Side-chain changes in a nanobody against a Vibrio breoganii protein

The target is the Arm DNA-binding domain-containing protein of Vibrio breoganii.

Target sequence, possibly a single domain: AHIRIRPNGRIQFDIHIFGVRFREGTKMMATPSNLNKAKAMLKRMNAEIDLGTFEYRDYFPKSKKVARFEQLQRAKKP

Starting nanobody, numbered sequentially along the chain: QVQLQESGGGLVQAGGSLRLSCAASGSSISGLFVGWYRQAPGKQREFVAISDDLVAYYAGSVKGRFTISRDNAKNTVYLQMNSLEPEDTAVYYCNVGRNGRHYWGQGTQVTVSA

The two are predicted to dock like this:
Amino acid sequence: AHIRIRPNGRIQFDIHIFGVRFREGTKMMATPSNLNKAKAMLKRMNAEIDLGTFEYRDYFPKSKKVARFEQLQRAKKP
Amino acid sequence: QVQLQESGGGLVQAGGSLRLSCAASGSSISGLFVGWYRQAPGKQREFVAISDDLVAYYAGSVKGRFTISRDNAKNTVYLQMNSLEPEDTAVYYCNVGRNGRHYWGQGTQVTVSA
């Protein structure tokens, strides 16, 4: 996963998992303090992705992409 | 407490280049994000570029033309602005966040003539 700045100046998380790219926008403007927060979140997310424990709902519970993520997650488990 | 001083602004013809400096005092910028923002008359302040020691991010309108860099030994952040356009005309500000506070410089005027 990595951070991008949208054209409107807001922080976005780009998460690549299960062969799919999830782009999750935030309301955080690209300020030093918000980027420090986003960097800390990104570090935790990447560690969880590496360990196979990442849950989209834990980070973005109100995102409409939760359902798509969980569908793909179920499809990839044995 | 951090104090920021921008410099390097001026008048330049379209296609020209300028390098802005943001000198910090009162605290080290090492490990911190420092950002550049600009405000044209009658418009909202907008994001230009931001970096820490490892990564840099740019607004789409300046990507490929502007480069942010830093010299931690001099406690200074730079904005190299190439291929300047009249639309880049603005007051440029730097900003650092520390301990939940934001510190702004006074700004430096950049004017790009056609």
């Amino acid at each position: 996963a990595h951070i991008r700045i949208r054209p409107n100046g807001r922080i976005q998380f780009d998460i690549h998992i299960f062969g799919v790219r999830f782009r999750e926008g935030t309301k955080m403007m690209a300020t030093p303090s918000n980027l420090n927060k986003a960097k800390a979140m990104l570090k935790r997310m990447n560690a969880e992705i590496d360990l196979g424990t990442f849950e989209y709902r834990d980070y973005f519970p109100k995102s409409k992409k939760v359902a798509r993520f969980e569908q793909l997650q179920r499809a990839k488990k044995p | 407490q951090v104090q920021l001083q921008e410099s390097g602004g001026g008048l330049v013809q379209a296609g020209g280049s300028l390098r802005l400096s943001c000198a910090a005092s009162g605290s080290s910028i090492s490990g911190l994000f420092v950002g550049w923002y600009r405000q044209a008359p009658g418009k909202q302040r907008e994001f230009v570029a931001i970096s820490d020691d490892l990564v840099a991010y740019y607004a789409g309108s300046v990507k490929g033309r502007f480069t942010i860099s830093r010299d931690n030994a001099k406690n200074t952040v730079y904005l190299q602005m190439n291929s300047l356009e009249p639309e880049d005309t603005a007051v440029y500000y730097c900003n650092v966040g520390r301990n939940g506070r934001h510190y702004w410089g006074q700004g430096t005027q950049v004017t790009v003539s056609a």

All structures and binding effects described here are computed predictions, and none has been measured.

Y57F removes the hydroxyl from the binder's Tyr57, a CDR2 residue that rests against the target's Ile3, Ile5 and Leu35. The Y57F variant is predicted to bind less strongly than the parent sequence, the best design so far. The model cannot place it reliably on the target. Phenylalanine should suit such hydrophobic neighbors, so the contacts do not explain the loss.

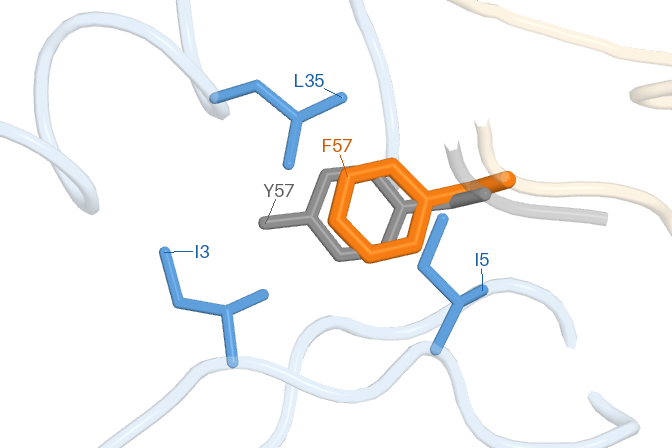
Y57F is shown with the target's Ile3, Ile5 and Leu35, with the old side chain in gray, the new one in orange and target residues in blue. Only one of the repeated predictions is pictured each time, with dashes for its possible hydrogen bonds; the description keeps to bonds found in a majority of the models.

G35Q+Y57F+G97T pairs that substitution with side chains at the binder's Gly35 in CDR1 and Gly97 in CDR3, both of which graze the target's Pro32. Predicted binding is diminished, and the parent stays. No dependable complex emerges. The added atoms may crowd the proline, but Y57F is modelled as unfavorable even without them.

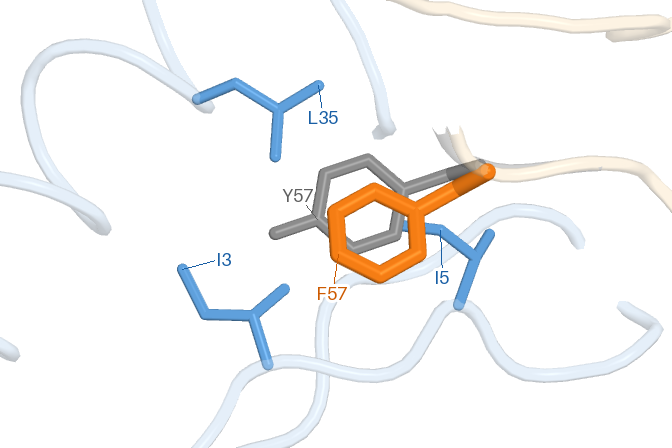
Y57F is shown near the target's Ile3, Ile5 and Leu35, with the variant laid onto the earlier design's pose.

F33Y+N95D+H102K changes the binder's Phe33 in CDR1, which lies against the target's Pro32 and Leu35, and two CDR3 residues: Asn95, against the target's Pro32, and His102, hydrogen-bonded to its Ser33. Per the model, the combination probably lowers affinity, and it is dropped. The binding position becomes uncertain. A charge beside the nonpolar proline could be costly, though no single substitution can be blamed.

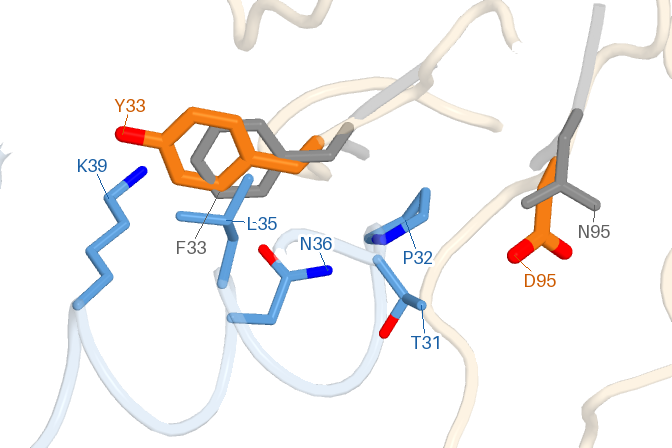
F33Y and N95D are shown with the target's Thr31, Pro32, Leu35, Asn36 and Lys39.

I50F+D52G alters CDR2, where the binder's Ile50 contacts the target's Thr31, Pro32 and Leu35, and its Asp52 forms a salt bridge with the target's Lys39. The expected effect on affinity is detrimental, so the parent is kept. The model settles on no clear arrangement. Glycine cannot make the salt bridge, and a rigid ring may fit poorly in place of isoleucine.

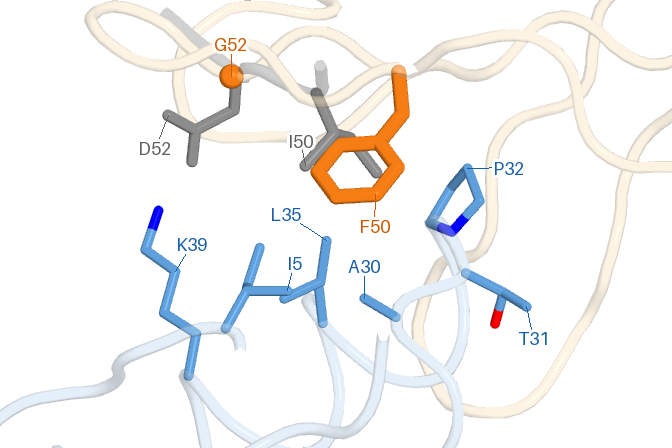
I50F and D52G are shown with the target's Ile5, Ala30, Thr31, Pro32, Leu35 and Lys39.

F33W enlarges the binder's ring that sits on the target's Pro32 and Leu35. With F33W, the predicted hold on the target loosens, and Phe33 stays. This variant also lacks a trustworthy placement. Tryptophan keeps the aromatic character, so its size or shape is the likely difficulty.

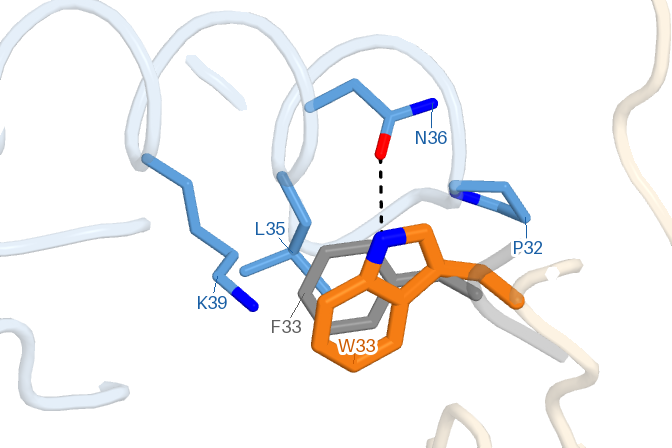
F33W is shown with the target's Pro32, Leu35, Asn36 and Lys39.

Y57F+R98W+H102D changes the binder's Tyr57, which touches the target's Ile3, Ile5 and Leu35, its Arg98 in CDR3, which has no steady partner, and its His102, which bonds to the target's Ser33. The combination is expected to improve binding and becomes the parent sequence.

The binder's Asp102 now hydrogen-bonds to the target's Thr31 and to both the side chain and backbone of its Ser33. These residues lie where a helix begins, a setting that often favors a carboxylate. The binder's Phe57 keeps the two target isoleucines but leaves Leu35, and its Trp98 only brushes the target's Asn36. New hydrogen bonds run from the backbones of the binder's Phe33 and Gly97 to the target's Asn36, and from that of its Gly31 to the target's Lys39. Meanwhile, the binder's Phe47 loses the target's Ile5 and Ala30. Asp102 is a plausible source of the gain, but it is not tested alone. Y57F, unfavorable by itself, is evidently acceptable in this company.

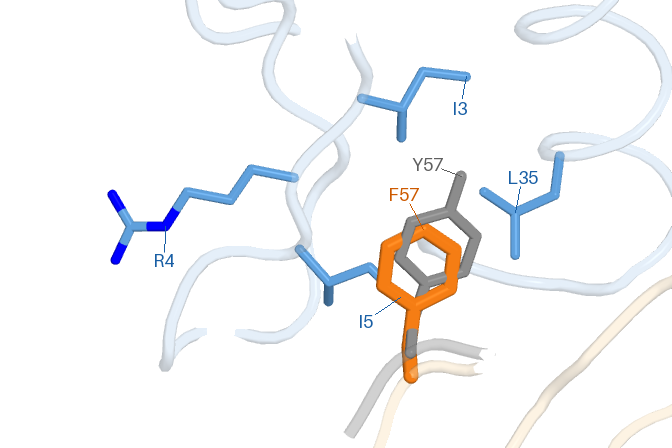
Y57F is shown with the target's Ile3, Arg4, Ile5 and Leu35.

D52W+G97H+G100H puts rings at three binder positions: Asp52, paired with the target's Lys39; Gly97, whose backbone bonds to the target's Asn36; and Gly100 in CDR3, which skims the target's Ser33. This variant is predicted to bind far less strongly and is discarded. It cannot be positioned with confidence. The salt bridge is no longer possible, and replacing two glycines may distort CDR3.

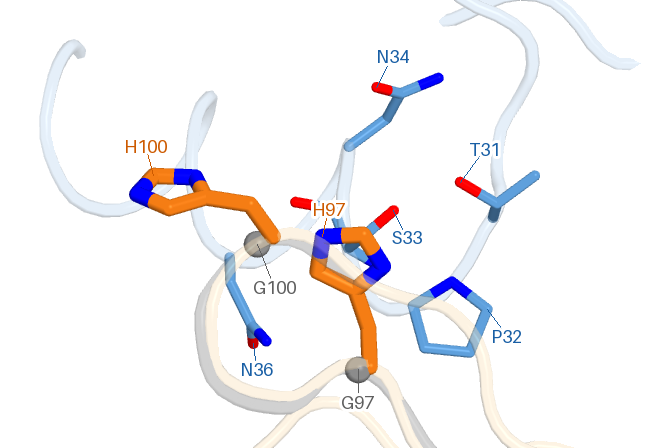
G97H and G100H are shown near the target's Thr31, Pro32, Ser33, Asn34 and Asn36, with the variant laid onto the earlier design's pose.

F33Y adds a hydroxyl to the binder's Phe33, which now contacts the target's Pro32, Leu35, Asn36 and Lys39. Modelled binding is diminished, and the parent stands. Tyr33 retains those contacts and the backbone bond to the target's Asn36, and the binder's Tyr37 gains contact with the target's Pro32. The contacts do not account for the decline, although the hydroxyl finds no hydrogen-bond partner on the target.

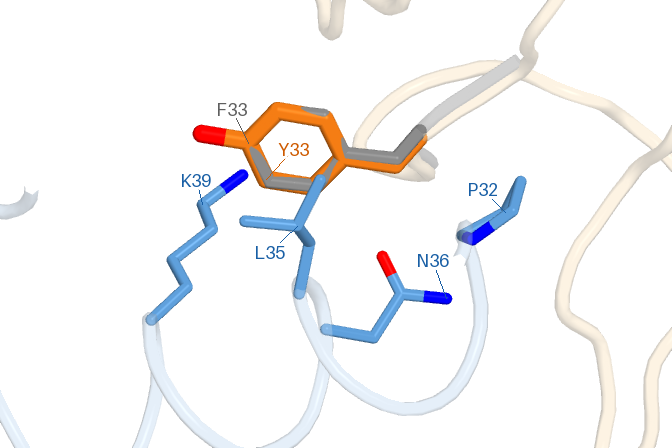
F33Y is shown with the target's Pro32, Leu35, Asn36 and Lys39.

N95I+D102L makes two binder residues hydrophobic: Asn95, against the target's Pro32, and Asp102, bonded to the target's Thr31 and Ser33. Per the model, the pair probably lowers affinity sharply, and neither is kept. No convincing complex forms. Leucine cannot replace the aspartate's hydrogen bonds, and branched isoleucine may crowd the proline.

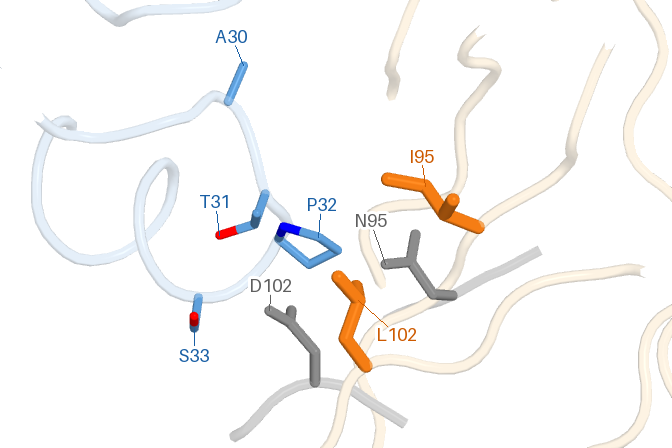
D102L and N95I are shown with the target's Ala30, Thr31, Pro32 and Ser33.

G35M+F57L replaces the binder's Gly35, at the edge of the target's Pro32, and its Phe57, on the target's Ile3 and Ile5. The predicted effect on affinity is strongly detrimental, leaving the parent unchanged. The binder's location is unresolved. Methionine may need more room than position 35 offers, and leucine may cover the isoleucines less well than a flat ring.

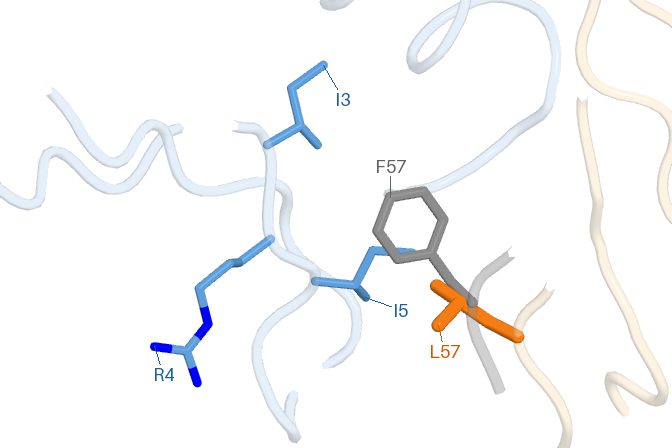
F57L is shown with the target's Ile3, Arg4 and Ile5.

L54T+R101S introduces small polar residues at the binder's Leu54 in CDR2, which has no lasting target contact, and Arg101 in CDR3, which grazes the target's Ser33. With both, the modelled hold on the target tightens, and this becomes the parent sequence. Thr54 still has no steady partner and Ser101 still only grazes the same serine, so the contacts leave the gain unexplained. Removing a positive charge might help against this lysine- and arginine-rich target.

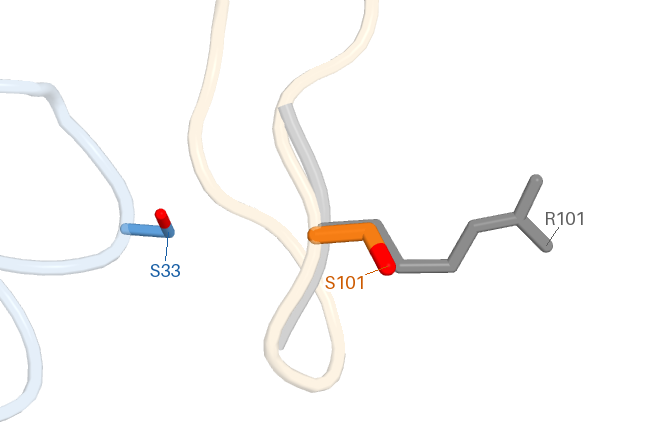
R101S is shown with the target's Ser33.

F33Y, made on this new parent, again alters the binder's ring on the target's Pro32, Leu35, Asn36 and Lys39. It is expected to weaken binding and is not retained. The contacts and the backbone bond to the target's Asn36 persist, so they again offer no explanation.

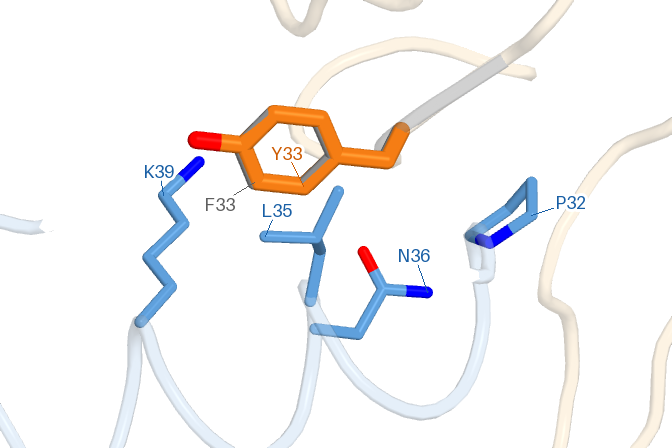
F33Y is shown among the target's Pro32, Leu35, Asn36 and Lys39.

N95G removes the side chain of the binder's Asn95, which presses on the target's Pro32. The N95G variant is predicted to bind more strongly and becomes the parent sequence. Gly95 hardly reaches the proline, but the binder's framework Trp104 now meets it, while its Phe33 lets go. The binder's Phe47 also regains the target's Ile5. The freed space probably lets the target settle against the framework aromatics. This would fit the poorer predictions for variants carrying aspartate or isoleucine here, though those include other substitutions.

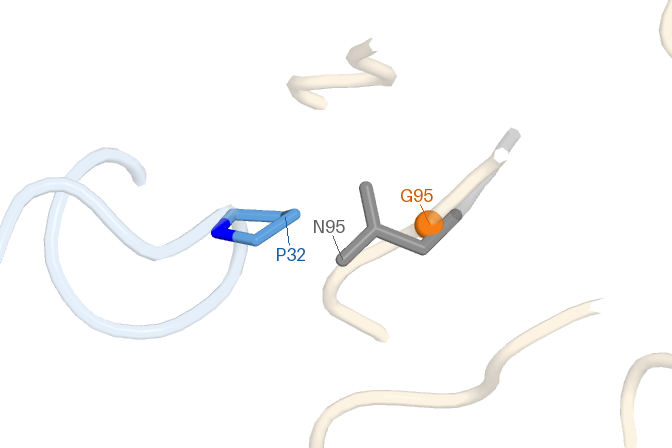
N95G is shown with the target's Pro32.

G31L adds a side chain to the binder's Gly31 in CDR1, which by now only skims the target's Lys39. Predicted binding is roughly preserved, and the parent keeps its glycine. Leu31 makes glancing contact with the target's Asn36 and Lys39, probably too little to matter at this polar edge.

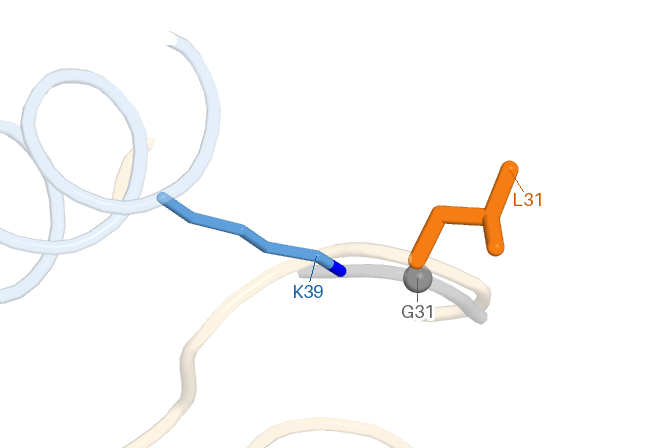
G31L is shown with the target's Lys39.

F33R+F57L+G100T changes the binder's Phe33, against the target's Leu35, Asn36 and Lys39; its Phe57, against the target's Ile3 and Ile5; and its Gly100, close to the target's Ser33. Per the model, the set probably lowers affinity greatly, and it is rejected. No reliable binding position is found. Two interface rings are lost at once, and the arginine may be repelled by the target's Lys39.

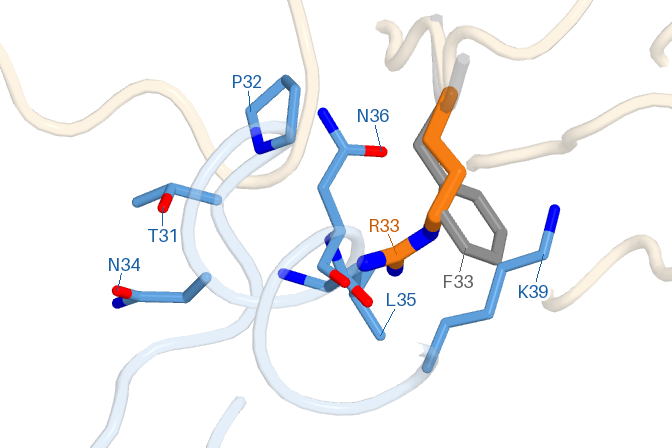
F33R is shown near the target's Thr31, Pro32, Asn34, Leu35, Asn36 and Lys39, with the variant laid onto the earlier design's pose.

D52Y+G100F+D102M replaces the binder's Asp52, salt-bridged to the target's Lys39; its Gly100, near the target's Ser33; and its Asp102, hydrogen-bonded to the target's Thr31 and Ser33. The computed effect on affinity is strongly detrimental, and the parent remains.

The binder's Tyr52 merely brushes the target's Lys39, and its Phe100 the target's Asn36. Its Met102 lies against the target's Pro32 and Ser33 without hydrogen bonds. The binder also shifts: its Phe47, Ile50 and Phe57 pick up the target's Gly9, Ile5 and Arg4, respectively, while its Phe33 loses the target's Asn36 and its Ile50 loses the target's Pro32. The new packing apparently cannot repay the lost polar interactions.

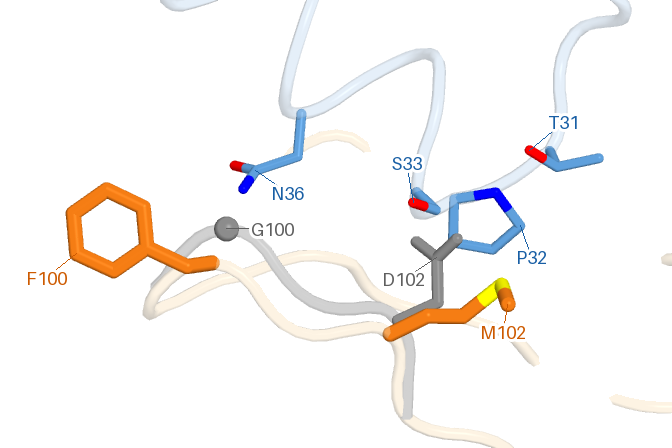
D102M and G100F are shown with the target's Thr31, Pro32, Ser33 and Asn36, with the old binder laid onto the new pose.

F33Y+V55T changes the binder's Phe33, on the target's Leu35, Asn36 and Lys39, and its Val55 in CDR2, which has no steady target contact. The predicted hold on the target is about unchanged, and the parent is kept. Tyr33 makes the same contacts as phenylalanine, and Thr55 gains none. The earlier cost of tyrosine may be eased by N95G or offset by V55T, and this variant cannot distinguish the two.

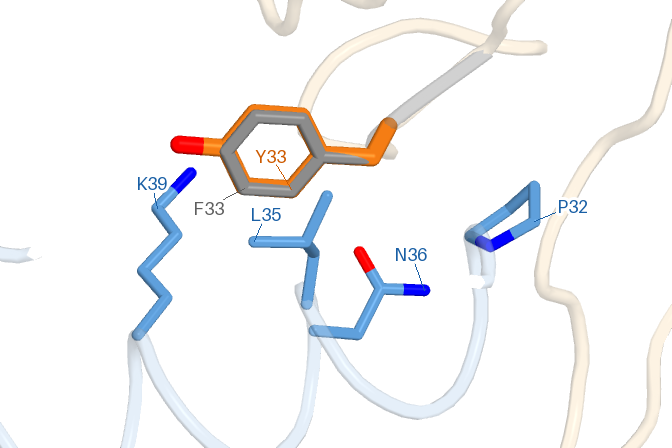
F33Y is shown beside the target's Pro32, Leu35, Asn36 and Lys39.

The best design overall carries L54T+Y57F+N95G+R98W+R101S+H102D. It is predicted to bind far better than the starting nanobody, with moderate confidence in the modelled interface.

Final sequence: QVQLQESGGGLVQAGGSLRLSCAASGSSISGLFVGWYRQAPGKQREFVAISDDTVAFYAGSVKGRFTISRDNAKNTVYLQMNSLEPEDTAVYYCGVGWNGSDYWGQGTQVTVSA

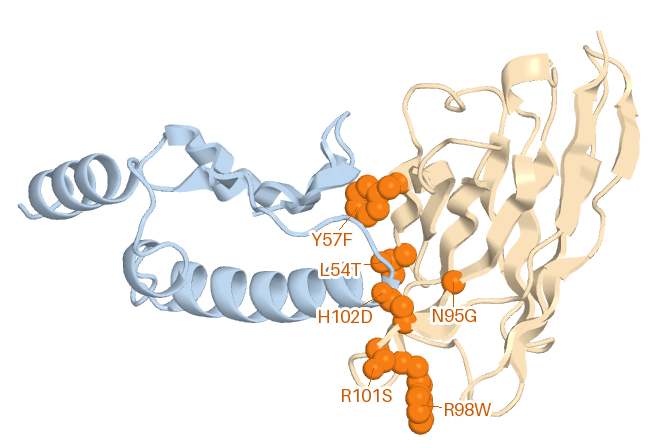
The final complex is shown with the target in pale blue, the binder in pale orange and the side chains that differ from the start as orange spheres.

The predictions favor a binder with a hydrophobic center and well-placed polar partners around it. The binder's Phe47 and Phe57 cover the target's strand residue Ile5, with Phe57 also reaching Ile3. Its Tyr37, Ile50 and Trp104 surround the target's Pro32, with glycine at binder position 95 apparently making room. At binder position 33, phenylalanine is the preferred ring against the target's Leu35, Asn36 and Lys39, and tyrosine at best draws level.

On the polar side, the favored designs have aspartate at binder position 52 for the target's Lys39, and at 102 for the target's Thr31 and Ser33. The backbones of the binder's Phe33 and Gly97 bond to the target's Asn36, and its Tyr37 bonds to the backbone of the target's Ala30.

The predictions argue against tryptophan at binder position 33. Less directly, because the evidence comes from combined substitutions, they also argue against replacing either aspartate, using arginine at 33, phenylalanine at 50 or leucine at 57, and adding bulk at the binder's glycines 35, 95, 97 and 100.